Substitutions in a nanobody against a YdhG-like domain-containing protein

The target is a YdhG-like domain-containing protein: MNKKVLEYINKQKPSQKEIIERLRDIILRTYPDIEEELKMGVPWYEGKYYIVGLKDHVNLGFSIEGLSEEEKKLFEGTGKTMKHIKIFSPEEINEEKIVKLLKVVRKV

The starting nanobody, numbered sequentially rather than by an antibody scheme: QLQLVESGGGLVQAGGSMRLSCAASGSGSYDISGWHRQAPGKQRELVAAIVSTYATYDDSVKGRFTISRDNTKNTVYLQMNSLKVEDTAVYYCARGSLDDMKWGYWGQGTQVTVSS

Computed backbone of the complex, before any changes:
């Protein structure tokens, strides 16, 4: 349990806090041994994922290293290393979809 | 190209306060802003970062330094209180992108010297 990540989450606005907590829970349940750290001011998971609270949504970031062009289309953004999906409310979270995306990136 | 210019550095006595400013001009894409510092003979280290409205701090400055920004002036600030001699360093502002996993834009740096 990373104390700096918990502090980050607890300072978020209520809606973003709920989204981030659920995304974090999904990541940790999917990969119980995954390393969690605060990097560049946000939660990171082994350089494969990040979570960031923004004004009106949360971005869940995904490494695109080694992905095909078709797989990259699952994600948004113009980054060359990472891309993301946007989540505007807790009701938009579909755990099965999130787990599928996590596994596309990690391949295991 | 996004250009960053720091100001506000100088000499201050221990226990004193100083405010650094980082004005941005030009165009560029970024989602995170931060202040780094480099003391003589040491590696550059992140001191404070801000994403949206959330700020994070290195433990050595927590409770003494405050990062903030004014979006209407495209400016990021570092308020430094209760300064110590060990805070002496060149301070750099930076802007970065999480999707690029790097700090892509840097200022030239401003010297802060804390005397006893």

Every structure and every change in binding described here is computed, and none is measured.

1. Quick check on L98Q: gain, loss, or wash? Prediction: A wash, so the starting design remains the running best. In the binder's CDR3 loop, L98 rests against target V42, Y50 and V52. Glutamine instead lies against target L54 and makes a backbone hydrogen bond to Y50. Next door, binder D99 gives up its hydrogen bonds with target Y50 and M82 and finds one with T78. The new contacts seem to offset the lost ones.

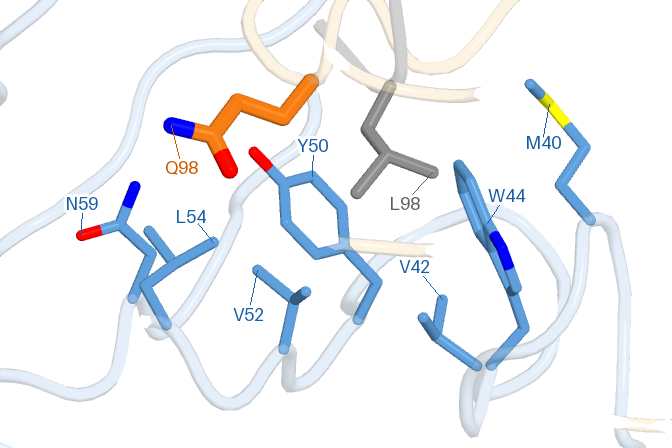
L98Q near target V42, Y50, V52 and L54, with the old side chain in gray, the new one in orange and target residues in blue. These views use one predicted model apiece and draw its polar contacts as dashes; the text counts only contacts that most of the models share.

2. Could V51W cost the binder some of its grip on the target? Prediction: Yes, the grip loosens greatly. Binder V51, in CDR2, sits against target V52, whereas the tryptophan variant cannot be placed on the target with any confidence. The large indole ring probably does not fit a space that suits valine.

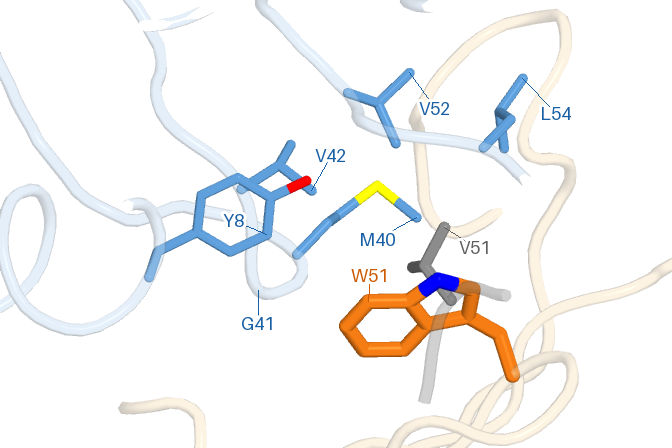
V51W with target Y8, V42, V52 and L54.

3. Statement: L98D would impair recognition of the target. True? Prediction: True, recognition would be severely impaired. Leucine's contacts with target V42, Y50 and V52 give way to a complex with no reliable arrangement. Since neutral glutamine is tolerated here, the likely problem is the cost of burying a negative charge among largely nonpolar side chains.

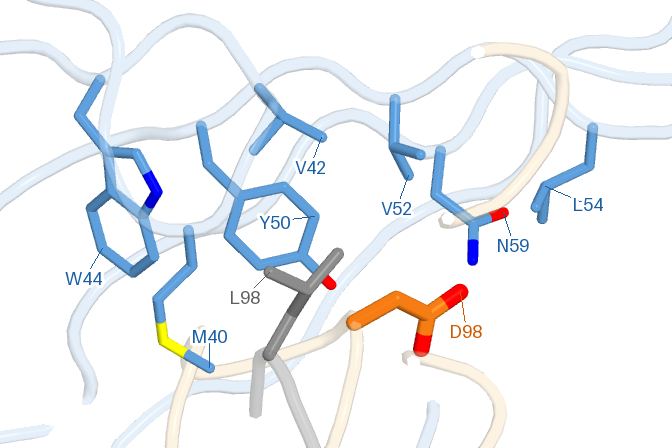
L98D, with the variant laid onto the earlier design's pose, near target V42, Y50 and V52.

4. Is the D100L variant expected to strengthen or weaken binding? Prediction: It weakens binding. Binder D100, in CDR3, only grazes the target loop at G79, K80 and T81, and leucine keeps just a faint contact with T81. Such light contacts do not explain the loss, though aspartate may better suit an exposed position or support the shape of CDR3.

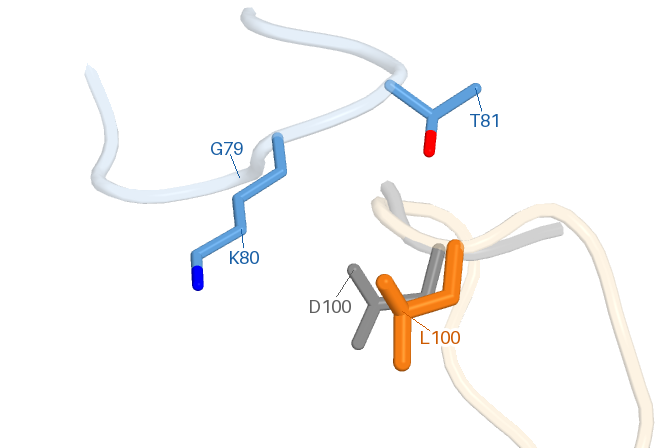
D100L beside target G79, K80 and T81.

5. Is T56K a gain, a loss, or a wash? Prediction: A large loss. Binder T56, in CDR2, lies against target G41, and with lysine there is no dependable model of the complex. Glycine has no side chain and lets a partner come close to the backbone, which may leave little room for a long, charged residue.

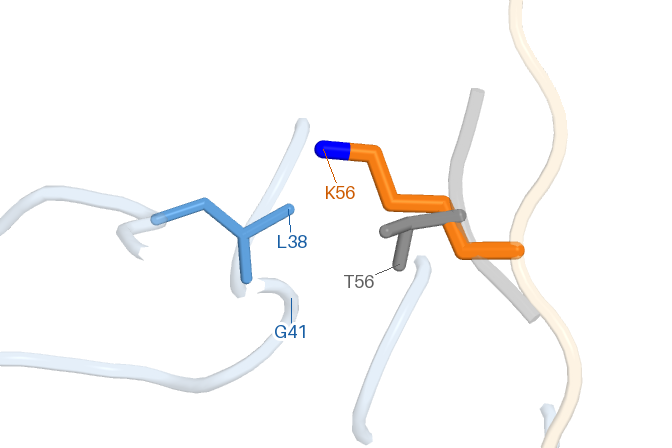
T56K with target L38 and G41.

6. Could T56D loosen the binder's hold on the target? Prediction: Yes, by a wide margin. Threonine contacts target G41, while the aspartate variant, like the lysine one, has no convincing bound position. Aspartate is short, so length alone cannot account for both results. The site may disfavor either charge, or depend on threonine's branched shape.

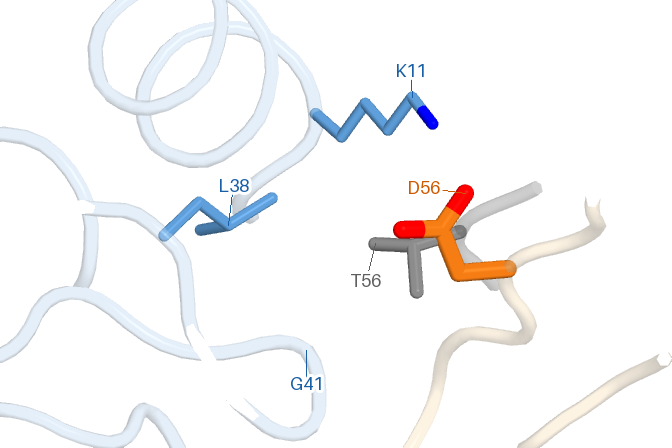
T56D with target K11, L38 and G41.

7. Statement: W103I would impair recognition of the target. True? Prediction: True, recognition would suffer. W103, in the binder's CDR3, leans on target M40, which isoleucine hardly reaches. Binder I32 also comes away from M40, and binder L98 trades target V42 and Y50 for L54. Binder V51 gains target V42 and binder D58 forms a salt bridge with target K4, but these do not make up the difference. A broad aromatic ring is plausibly the better partner for the methionine.

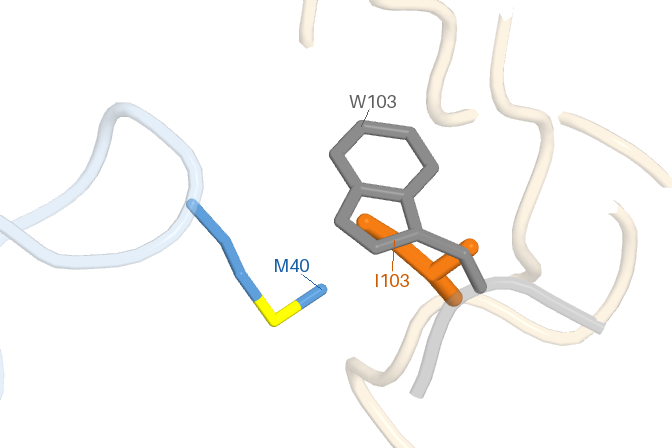
W103I next to target M40.

8. Is the S97R variant predicted to strengthen or weaken binding? Prediction: It strengthens binding and becomes the running best, so S97R is carried forward. Binder S97, in CDR3, only brushes target M40, whereas arginine forms a hydrogen bond with target T78. Its length and hydrogen-donating tip probably let it engage a polar loop that serine cannot reach.

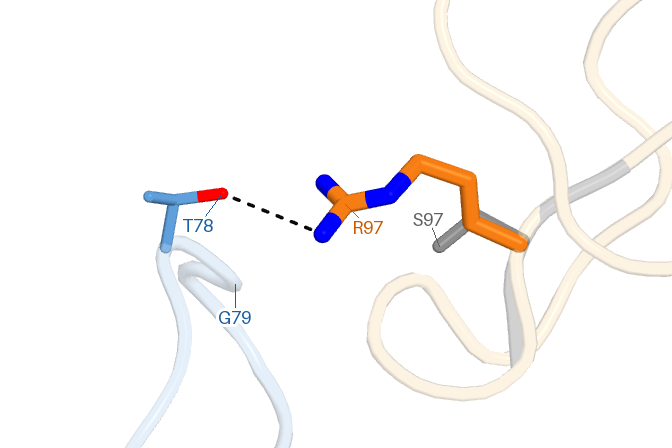
S97R with target T78 and G79.

9. Quick check on L98V: gain, loss, or wash? Prediction: A wash, and leucine stays. In the running best, binder L98 contacts target M40, V42, Y50 and V52, while valine meets target L54 instead. As with glutamine, binder D99 exchanges its hydrogen bonds to target Y50 and M82 for bonding to T78. CDR3 appears to have an alternative way of sitting on the target that serves about as well.

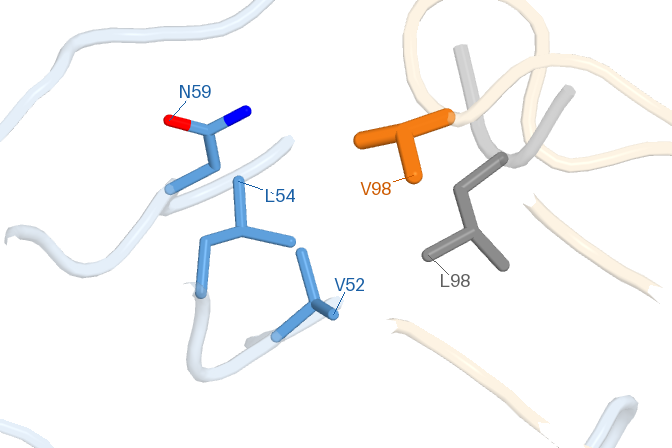
L98V, with the old binder laid onto the new pose, near target V52, L54 and N59.

10. Could Y57F cost the binder some of its grip? Prediction: No, the grip stays much as before, and the substitution is not kept. Neither tyrosine nor phenylalanine at this CDR2 position makes a lasting contact with the target, so the hydroxyl group presumably contributes little to the interface.

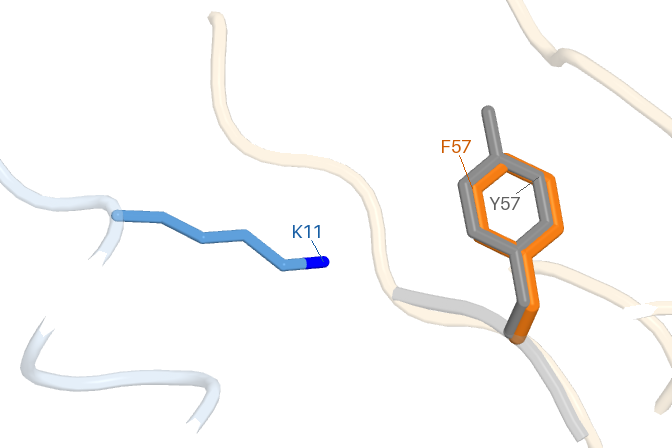
Y57F with target K11.

11. Statement: V51Q would impair recognition of the target. True? Prediction: True, and severely. Glutamine forms a hydrogen bond with target Y8 in place of valine's nonpolar contact with target V52. Together with V51W, this suggests that binder position 51 needs a side chain that is both compact and hydrophobic, and that a new hydrogen bond cannot pay for a poor fit.

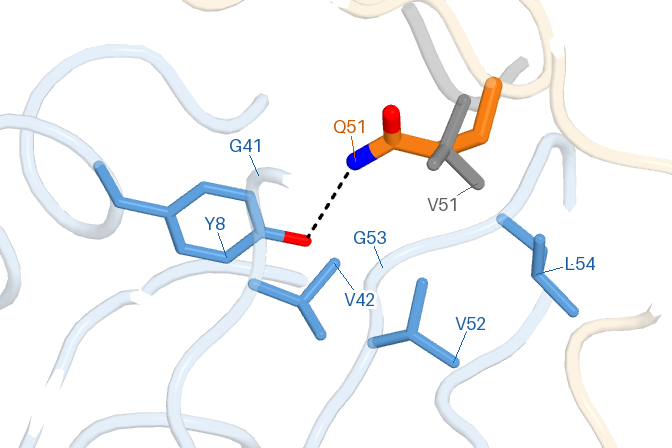
V51Q with target Y8, V42, V52 and L54.

12. Is the A55E variant expected to strengthen or weaken binding? Prediction: Neither; binding stays about the same, and alanine remains. Binder A55, in CDR2, makes a backbone hydrogen bond to target K11, while glutamate only skims that lysine. Despite their opposite charges, the two form no salt bridge in the model.

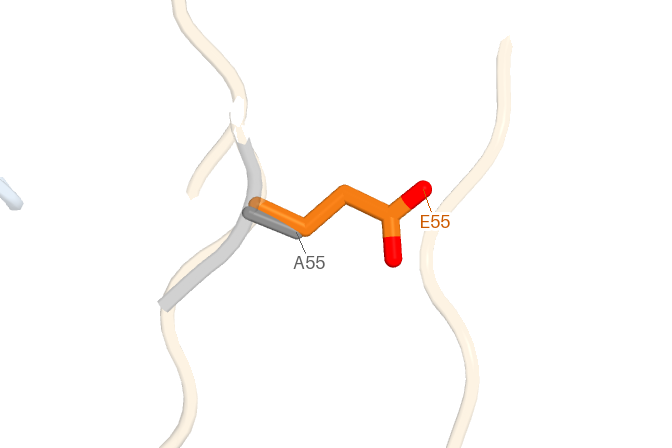
A55E, with no target residue close enough to be drawn.

13. Is L98P a gain, a loss, or a wash? Prediction: A loss. Proline replaces leucine's contacts with target M40, V42, Y50 and V52 with a contact to L54 and a backbone hydrogen bond to Y50. Binder V51 leaves target V52, and binder D99 loses its hydrogen bond to target Y50. The tolerated glutamine and valine variants lose that bond too, but there D99 picks up target T78. Proline's rigid ring may prevent that adjustment.

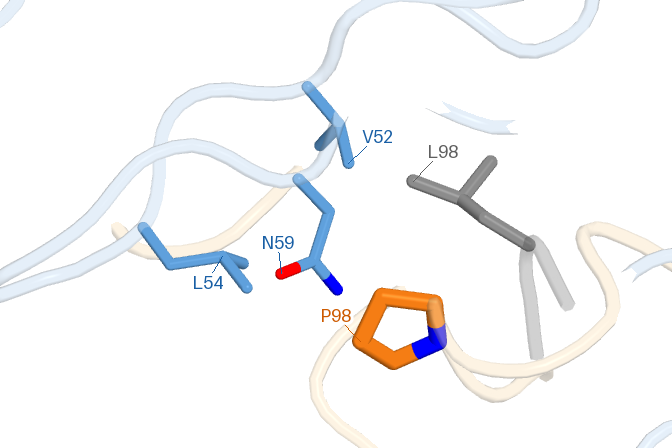
L98P, with the old binder laid onto the new pose, near target V52, L54 and N59.

14. Could I32A cost the binder some of its grip on the target? Prediction: No, the grip tightens, and I32A/S97R becomes the running best. Binder I32, in CDR1, presses against target M40, which alanine scarcely touches. Binder L46 also loses contact with M40, while binder V51 gains target V42. The contacts alone do not explain the gain, but less bulk near M40 may let the neighboring loops settle more comfortably.

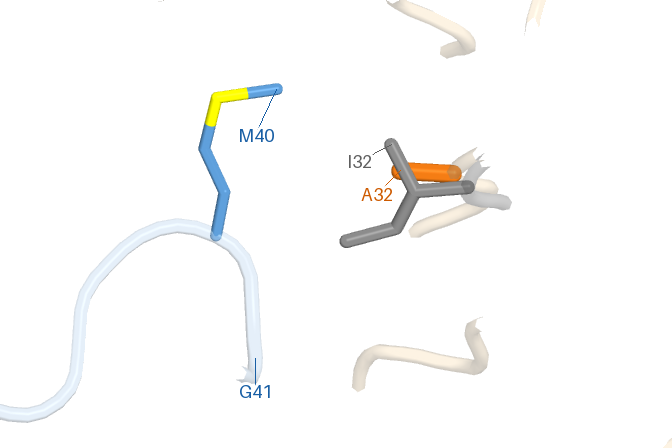
I32A beside target M40 and G41.

15. Statement: M101A would impair recognition of the target. True? Prediction: Not true; recognition would improve, and I32A/S97R/M101A becomes the running best. M101, in the binder's CDR3, contacts target W44, G47, T81 and M82. Alanine retains only W44 and T81, and binder T56 comes away from target G41. Methionine may be crowded here, or its flexible chain costly to hold still, so that a methyl group does better despite touching less.

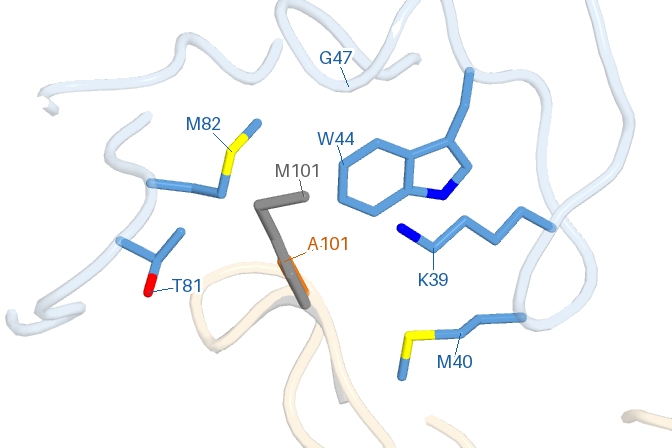
M101A with target W44, G47, T81 and M82.

16. Is the D58E variant predicted to strengthen or weaken binding? Prediction: Neither; binding is about the same, and aspartate stays. Binder D58, in CDR2, forms a salt bridge with target K4, whereas the longer glutamate makes only a glancing contact with it. Either that bridge contributes little, or a negative charge nearby is enough.

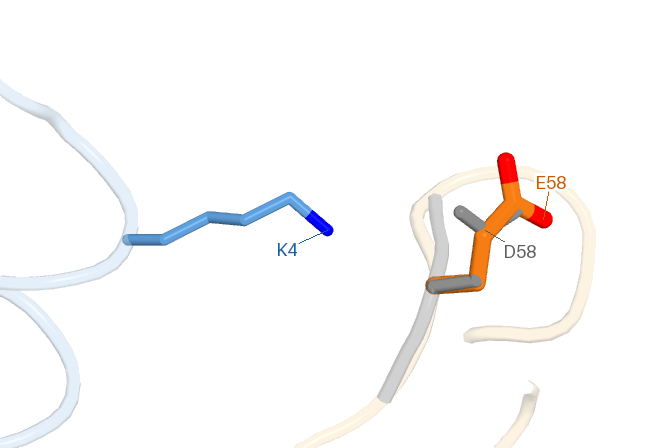
D58E next to target K4.

17. Quick check on A55G: gain, loss, or wash? Prediction: A wash, so the running best is unchanged. Glycine preserves the backbone hydrogen bond to target K11. Binder V51 and T56 regain target V52 and G41, respectively, while binder A101 loses target T81. With alanine, glutamate and glycine faring alike, the side chain at binder position 55 seems to matter little.

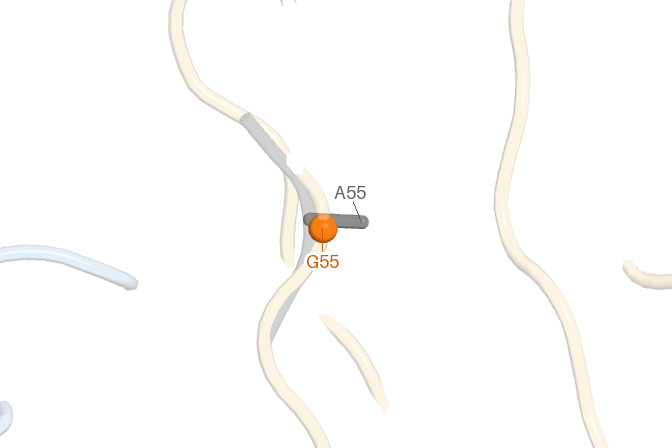
A55G, with no target residue near enough to be shown.

The best design overall carries I32A/S97R/M101A and is predicted to bind far better than the start: QLQLVESGGGLVQAGGSMRLSCAASGSGSYDASGWHRQAPGKQRELVAAIVSTYATYDDSVKGRFTISRDNTKNTVYLQMNSLKVEDTAVYYCARGRLDDAKWGYWGQGTQVTVSS

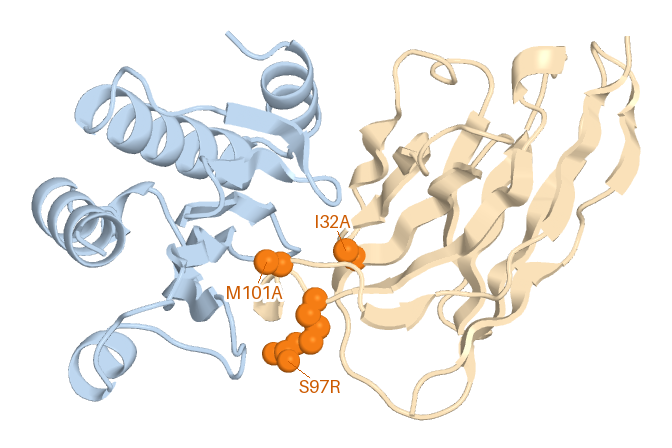
The whole final complex, with the target in pale blue, the binder in pale orange and the side chains of I32A/S97R/M101A as orange spheres.

What does this target want from a binder? The predictions favor uncharged side chains of suitable size against the largely nonpolar surface formed by target M40, V42, Y50 and V52. Binder position 51 does best with compact, hydrophobic valine, and position 103 favors tryptophan over isoleucine against target M40. Position 98 accepts leucine, valine or glutamine, while position 56 favors threonine near target L38 and G41. At binder positions 32 and 101, alanine is preferred to the larger starting residues.

Polar contacts surround this patch. The predictions favor arginine at binder position 97, reaching target T78, and aspartate over leucine at position 100. Binder D99 hydrogen-bonds to target Y50, H84 and the M82 backbone, binder K62 pairs with target E7, binder S52 meets target L54, and binder Y54 lies against target K11 and Q12. These binder residues are never substituted, so their importance is untested. Binder positions 55, 57 and 58 tolerate the changes tried.

The predictions argue most strongly against a bulky or polar side chain at binder position 51, either charge at 56 and a negative charge at 98. They also disfavor proline at 98 and removing the aromatic ring at 103. Overall, they favor side chains that fit their surroundings, even where that means touching less of the target.